# A nanobody for a Streptomyces methyltransferase

How does a binder grip a surface where acidic side chains lie beside prolines and leucines? Carboxylates need polar partners to replace the water they lose, while nonpolar patches need a close fit. Our target, a class I SAM-dependent methyltransferase from Streptomyces, poses both problems at one site. All structures and binding effects here are computed, and none has been tested by experiment.

Target sequence: MIIRTEYAKLYMDTQLNHSSGYFTDADMSLDSAQRAKTEAVLRSCRIRPSMRVLDIGCGWGSTARAAADAYRAEVTGITLSSEQHAYAVARETGRPAGRRVDFRLQRWEEFDEPVDRIICVNAFETFENKESFLPHCRALLPPGGVMVMLAVTAERPIFRVTPKGRVVTLGESAGFDVAVSDSLSAHYARTLELFVENLRRNRAEAVALAGEVEVDKQVAHYAQCAEFLRRGMNDMFEFVFTAR

Starting nanobody: QVQLVESGGGLVQAGGSLRLSCAVSGRTNPYIPKGWFRQAPGKEREFVATIRGAGGRTLYADSVKGRFTISRDTAKNMVFLQMNSLKIEDTALYYCAVAERPSRRGMTRPEEYDYWGQGTQVTVSS

In silico complex, binder last:
């Protein structure tokens, strides 16, 4: 689904993270939860200065910018959304040259440059060719390179997402050692519930931008996804892949 | 103990066609860069074609573009070079090569590749 930037501003956090936040406190704002998630993901990625970092499915650019800012990394962010790409590139003009991210409108299959670290936050779910993804990423990394992936899983095929065990198997077969977090489903469910609350609060503006039918579809979609996560029909994990 | 075995070389008339194959054995990733190089007597080894990544991105030397096609079979971990409209100047020992990962320089140089086959001779006669 292609989301217009002005529509996203009505319900996402101020850094435009479409992904799950991490709620370490029940009362955390969406902004605080998204910052906590970004910090946790980057920490798991073990980034050092001057490392080359690829953010696959970079969205509006928040994680990629944070990696460049906090770690002095050479960051490339890729997305298929022209809306996201335009926003991310425009935001770079005011940033110091040494902290700028290289944002590209590019398919992950076509990225073929060596990197030291890979980040993939809530993007794997959307890929058509999931089975090739982990071997492709492994080929970009040196031994000891790290990839961190935050992904929704499900055991039932109707959800068109990969089972947790299958993700592990794909990673191991591709040449990674794989570590998996405890379940993060409650964090994503809360994130989606806040998206719904924000869309309802901003309904008039949302309808003016996207029309009533699309707003109602989006609200119903996020609410249903949150319910599935809370019921355990879907789940979410952080996967840390270390190249062997 | 990555090993590469080329086959399909031989003698062919100018204007003819030949298909080279290279079997890659060992625990290699099917999406690492694979390439074909060639070396004529008295000349340096030169780039012919490369294929890499899940998208199968290809690049060709200008001298073979439009006549040669690189392809692969990822399930069998093989790489192929279909050579059409062969010319006398295509006569050379053809090598397949693989790299553990891509380089920033586009994979057209022999030093960017980590493992090499023994080569298969292609001879084009008038």
């Amino acid at each position: 689904m292609i989301i217009r930037t002005e529509y996203a501003k009505l319900y996402m956090d101020t850094q435009l993270n479409h992904s799950s936040g991490y709620f370490t406190d029940a009362d955390m704002s969406l902004d605080s939860a998204q910052r906590a998630k970004t910090e946790a993901v980057l920490r798991s990625c073990r980034i050092r200065p001057s490392m080359r970092v690829l953010d696959i499915g970079c969205g509006w650019g928040s994680t990629a910018r944070a990696a460049a800012d906090a770690y002095r990394a050479e960051v490339t962010g890729i997305t298929l959304s022209s809306e996201q790409h335009a926003y991310a590139v425009a935001r770079e003009t005011g940033r110091p040259a040494g902290r700028r991210v290289d944002f590209r409108l590019q398919r992950w299959e076509e990225f073929d440059e060596p990197v030291d670290r890979i980040i993939c936050v809530n993007a794997f779910e959307t890929f058509e060719n999931k089975e090739s993804f982990l071997p492709h990423c492994r080929a970009l990394l040196p031994p000891g390179g790290v990839m961190v992936m935050l992904a929704v899983t499900a055991e039932r095929p109707i959800f068109r997402v990969t089972p947790k065990g299958r993700v592990v198997t794909l990673g191991e077969s591709a040449g990674f050692d794989v570590a998996v977090s405890d379940s993060l489903s409650a964090h994503y469910a809360r994130t989606l519930e806040l998206f719904v609350e924000n869309l309802r609060r901003n309904r008039a503006e949302a309808v003016a931008l996207a029309g009533e039918v699309e707003v109602d579809k989006q609200v119903a979609h996020y609410a249903q996804c949150a319910e599935f996560l809370r019921r355990g029909m879907n789940d979410m994990f952080e996967f840390v892949f270390t190249a062997r | 103990q990555v090993q590469l075995v080329e086959s399909g070389g031989g003698l062919v008339q100018a204007g003819g066609s030949l298909r080279l194959s290279c079997a890659v054995s060992g625990r290699t990733n099917p999406y690492i860069p694979k390439g074909w190089f060639r070396q004529a007597p008295g000349k340096e080894r030169e780039f012919v074609a490369t294929i890499r990544g899940a998208g199968g991105r290809t690049l060709y030397a200008d001298s073979v573009k439009g006549r040669f096609t690189i392809s692969r079979d990822t399930a069998k971990n093989m790489v192929f070079l279909q050579m059409n409209s062969l010319k006398i100047e295509d006569t050379a020992l053809y090598y397949c090569a693989v790299a553990e990962r891509p380089s920033r320089r586009g994979m057209t140089r022999p030093e960017e590749y980590d493992y090499w086959g023994q080569g298969t001779q292609v001879t084009v006669s008038s």

Numbering runs sequentially along each chain, without antibody conventions. Mutations are always in the binder, and each trial modifies the working design, meaning the best so far.

## 1. Position 104

We begin with tyrosine in place of Arg104 in CDR3. The arginine packs against the target's Pro114 and Arg52, despite the latter's like charge, and forms a salt bridge with its Glu74.

The variant scores far below the working design, and no reliable binding pose emerges. A rigid aromatic ring may fit poorly where a flexible chain lay.

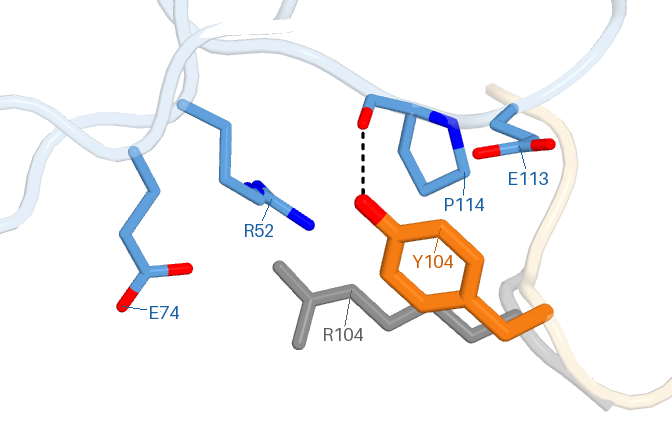
Tyrosine (orange) in place of Arg104 (gray), with target residues Arg52, Glu74, Glu113 and Pro114 in blue. Dashes in these pictures mark polar contacts in a single prediction; the text goes by what most predictions agree on, which may be fewer bonds.

## 2. Position 29

Next comes aspartate in place of Asn29, a CDR1 residue that rests on the target's Pro135 and hydrogen-bonds to its backbone.

This mutation is predicted to diminish binding sharply, leaving the pose uncertain. Aspartate keeps the shape but probably fails on chemistry, since it cannot donate a hydrogen bond to a backbone carbonyl.

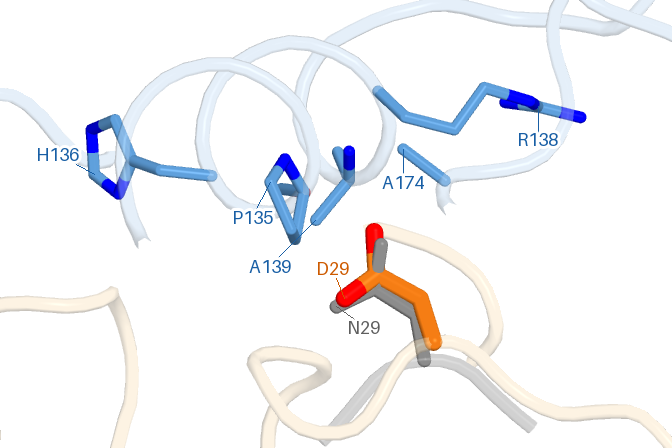
Aspartate in place of Asn29, overlaid on the earlier pose near target Pro135, Arg138 and Ala139.

## 3. Positions 52, 57 and 100

This trial combines lysine in place of Arg52, methionine in place of Arg57 and aspartate in place of Glu100. Both CDR2 arginines pack and form salt bridges with the target's Asp112, while Glu100 in CDR3 grazes its Ala139.

The combination comes out far behind in the prediction, with no dependable pose. Methionine offers the carboxylate no polar partner, but we cannot single out a cause.

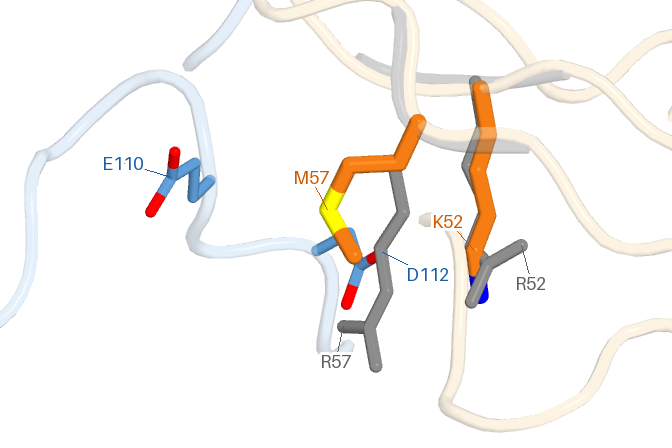
Lysine in place of Arg52 and methionine in place of Arg57, overlaid on the earlier pose near target Glu110 and Asp112.

## 4. Position 103

Consider alanine in place of Ser103, a CDR3 residue that only brushes the target's Pro114.

The variant scores far lower and cannot be placed confidently. So faint a contact does not explain this; perhaps the hydroxyl helps shape the loop.

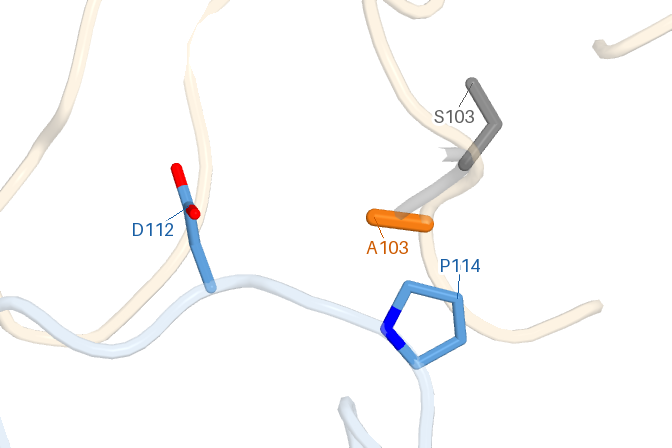
Alanine in place of Ser103, near target Asp112 and Pro114.

## 5. Positions 29, 101 and 104

Here we have tyrosine in place of Asn29, leucine in place of Arg101 and glutamine in place of Arg104. On the target, Asn29 meets Pro135, Arg101 lies against Pro114, Leu141 and Pro142, and Arg104 reaches Arg52, Glu74 and Pro114.

Together they are predicted to diminish binding greatly, and no convincing pose remains. Three interface side chains change at once, so any could be responsible.

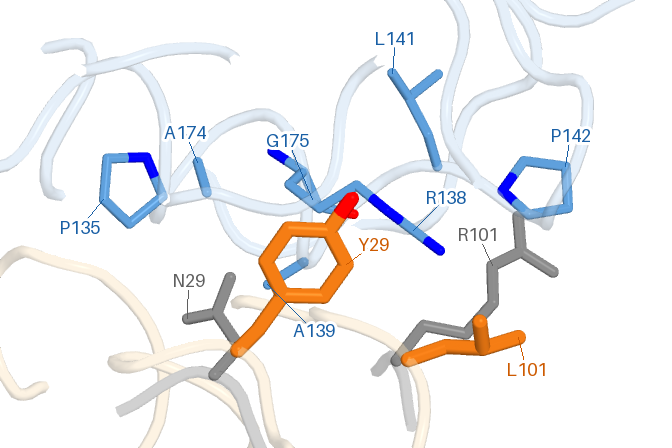
Tyrosine in place of Asn29 and leucine in place of Arg101, overlaid on the earlier pose near target Pro135, Leu141 and Pro142.

## 6. Position 57

Now take proline in place of Arg57, which pairs with the target's Asp112.

Proline comes out far behind in the prediction, without a trustworthy pose. It cannot donate hydrogen bonds and it restricts the backbone, either of which could unsettle CDR2.

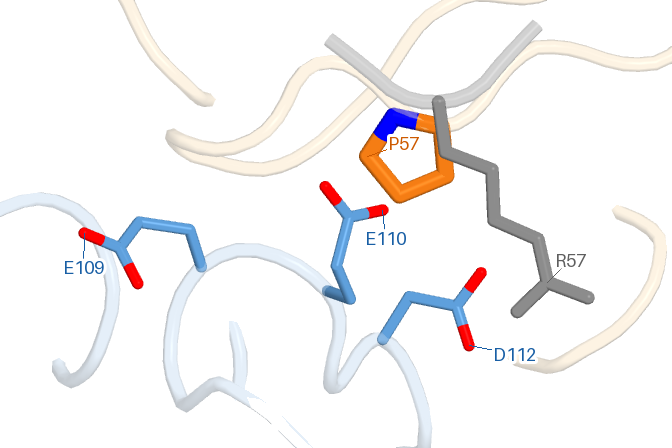
Proline in place of Arg57, near target Glu109, Glu110 and Asp112.

## 7. Positions 31, 32 and 104

The mutations are arginine in place of Tyr31, arginine in place of Ile32 and lysine in place of Arg104. In CDR1, Tyr31 hydrogen-bonds to the target's Ser132 and packs against that residue, Pro135 and His136, while Ile32 skims Ala139. Arg104 lies by the target's Arg52, Glu74 and Pro114.

This set scores far below the working design, and its pose is unresolved. Added charge may suit the helical patch poorly, although the three effects cannot be separated.

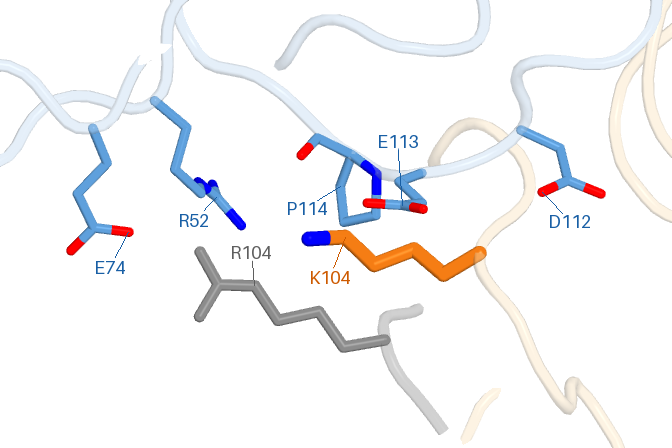
Lysine in place of Arg104, overlaid on the earlier pose near target Arg52, Glu74 and Pro114.

## 8. Position 54

We turn to valine in place of Ala54 in CDR2. Alanine nestles against the target's Trp108, Glu109 and His136, and its backbone hydrogen-bonds to that histidine.

Valine is predicted to diminish binding substantially. It retains the packing partners and adds the target's Ser132, but the hydrogen bond disappears. Its branched side chain probably pushes the backbone out of position.

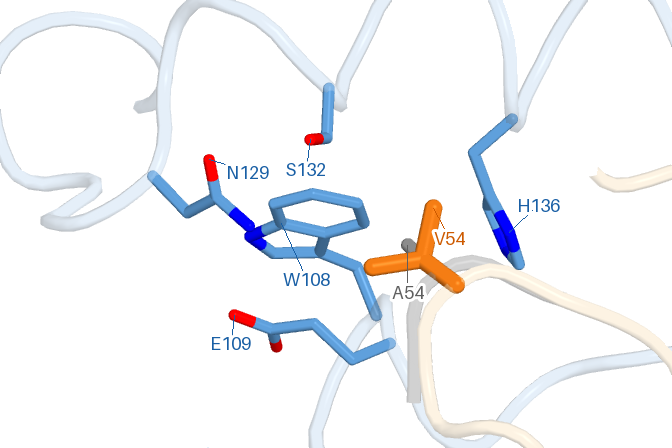
Valine in place of Ala54, near target Trp108, Glu109, Ser132 and His136.

## 9. Position 102

This trial puts alanine in place of Pro102, which packs from CDR3 against the target's Asp112, Glu113 and Leu140.

The variant scores level with the working design and is not adopted. The packing goes, as does the salt bridge from Arg104 to target Glu74, but alanine makes a backbone hydrogen bond with the target's Ala139. Gain and losses seem to cancel.

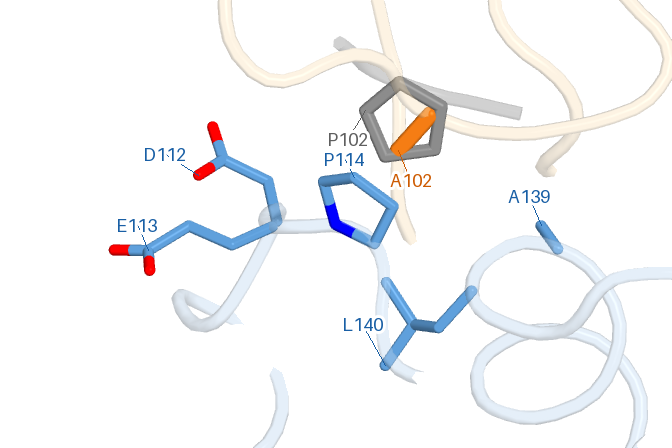
Alanine in place of Pro102, near target Asp112, Glu113, Ala139 and Leu140.

## 10. Position 29

Next is threonine in place of Asn29, the partner of the target's Pro135.

The variant falls far behind in the prediction. Threonine loses the hydrogen bond and merely grazes the target's Arg138 and Ala139. Elsewhere, binder Arg27 approaches the like-charged target Arg244, and Arg104 leaves target Pro114. Taken with aspartate, this suggests that the position needs both asparagine's reach and its donor group.

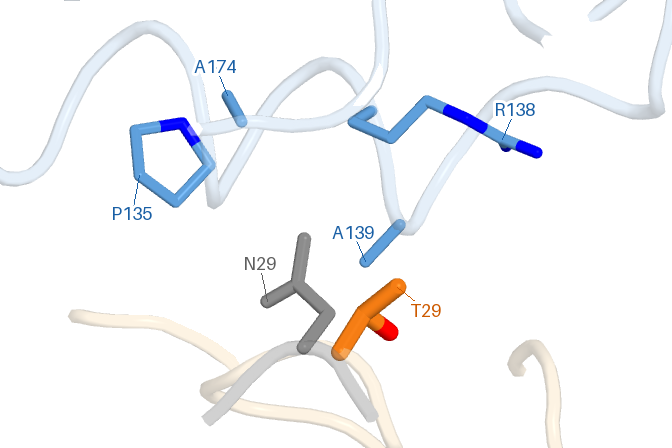
Threonine in place of Asn29, near target Pro135, Arg138 and Ala139.

## 11. Position 100

Consider isoleucine in place of Glu100, which has only a glancing contact with the target's Ala139.

Isoleucine scores far lower and yields no credible pose. The contacts offer no explanation, though glutamate might support the conformation of CDR3.

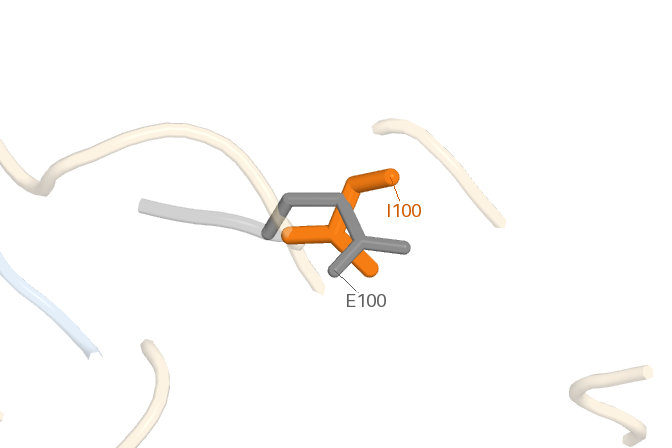
Isoleucine in place of Glu100, overlaid on the earlier pose, with no target residue close enough to draw.

## 12. Position 57

Now we examine asparagine in place of Arg57, which packs and forms a salt bridge with the target's Asp112.

This mutation is predicted to boost binding and enters the working design. Asparagine hydrogen-bonds to the target's Asp112 and to the backbone of its Glu110. A short amide, with groups that methionine and proline lack, apparently serves better here than a long, charged chain.

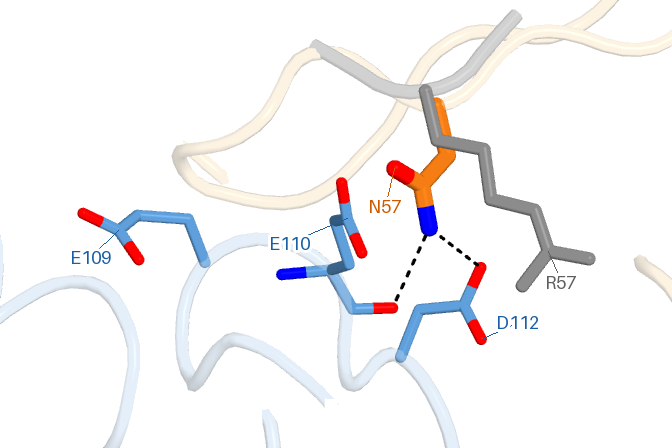
Asparagine in place of Arg57, near target Glu109, Glu110 and Asp112.

## 13. Position 55

This trial places alanine where Gly55 sits in CDR2, making a backbone hydrogen bond with the target's Glu109.

Alanine comes out ahead in the prediction and is carried forward. The bond survives, and the residue now packs against the target's Glu109 and Glu110. Its methyl group probably fills spare room and may also steady the loop.

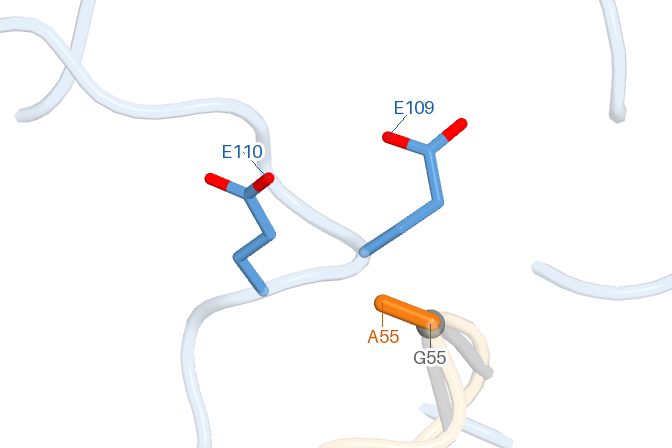
Alanine in place of Gly55, near target Glu109 and Glu110.

## 14. Positions 52, 53 and 114

We combine lysine in place of Arg52, alanine in place of Gly53 and asparagine in place of Asp114. Binder Arg52 pairs with the target's Asp112, Gly53 brushes its Glu109 and His136, and Asp114 in CDR3 has no lasting contact.

The trio scores above the working design, and all three are kept. Lysine preserves the packing and salt bridge, alanine adds light contact with target Phe111 and Asp112, and Asn114 remains uninvolved. Asn29 no longer packs on target Pro135, and Arg104 loses its salt bridge to target Glu74, so that bridge appears dispensable. The contacts do not clearly explain the gain, and no single mutation can be credited. Lysine's presence here does suggest that it was not the sole problem in trial 3.

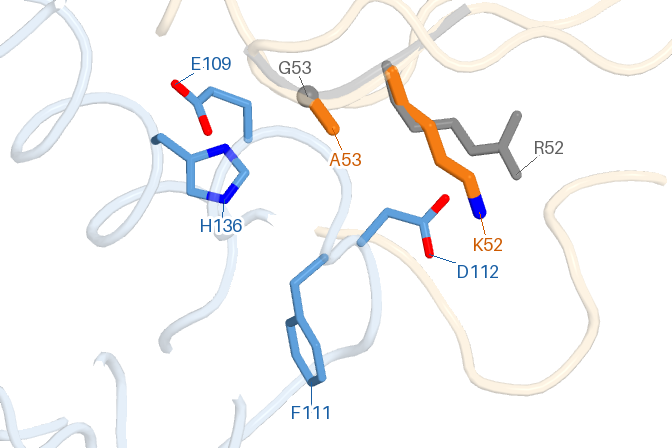
Lysine in place of Arg52 and alanine in place of Gly53, near target Glu109, Phe111, Asp112 and His136.

## 15. Position 103

Here we have lysine in place of Ser103, which lightly touches the target's Pro114.

Lysine is predicted to diminish binding severely, and the pose becomes unreliable. With both a smaller and a larger replacement faring poorly, serine may have a structural role that its contacts do not reveal.

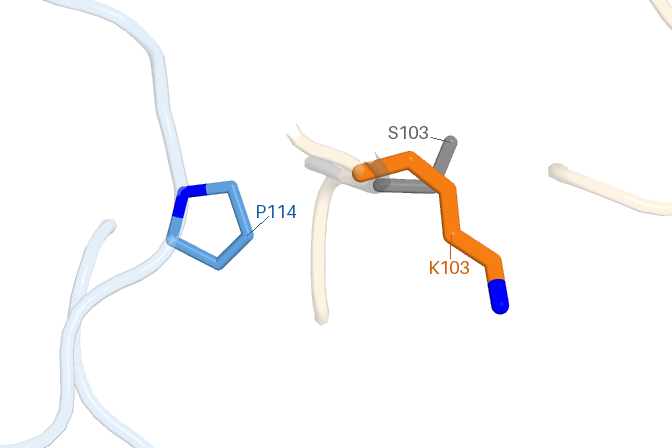
Lysine in place of Ser103, near target Pro114.

## What this target wants

The best design comes from trial 14 and carries Lys52, Ala53, Ala55, Asn57 and Asn114. It scores far above the start, with a confidently predicted interface.

Final nanobody: QVQLVESGGGLVQAGGSLRLSCAVSGRTNPYIPKGWFRQAPGKEREFVATIKAAAGNTLYADSVKGRFTISRDTAKNMVFLQMNSLKIEDTALYYCAVAERPSRRGMTRPEEYNYWGQGTQVTVSS

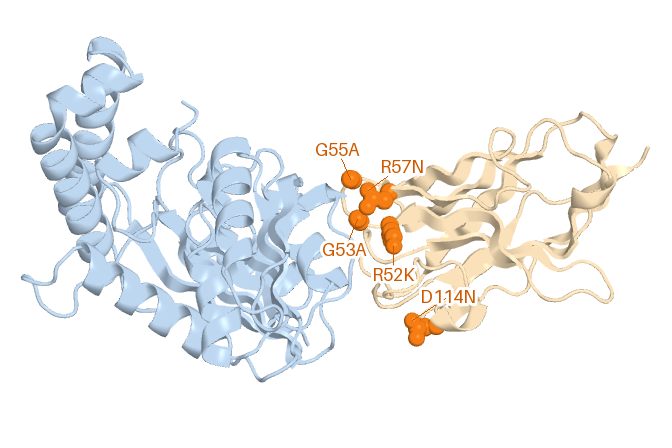
The final complex, with the target pale blue, the binder pale orange and side chains that differ from the start as orange spheres.

Along the target's acidic stretch, the predictions favor a compact CDR2: a positive charge at binder position 52 for target Asp112, a short amide at 57, and alanines at 54 and 55 that pack while preserving backbone hydrogen bonds. Against the helix bearing target Pro135, they favor CDR1's Asn29 as a donor, with Tyr31 and Ile32 supplying packing.

In CDR3, the favored design lays Arg101 against target Leu141 and Pro142, with a hydrogen bond to the backbone of Val115, and rests Arg104 on target Arg52 and Pro114. Pro102 adds packing, though alanine does about as well.

The predictions argue against branching at binder position 54, proline at 57, tyrosine at 104 and replacing Asn29. They also favor keeping Glu100 and Ser103, however marginal their contacts look.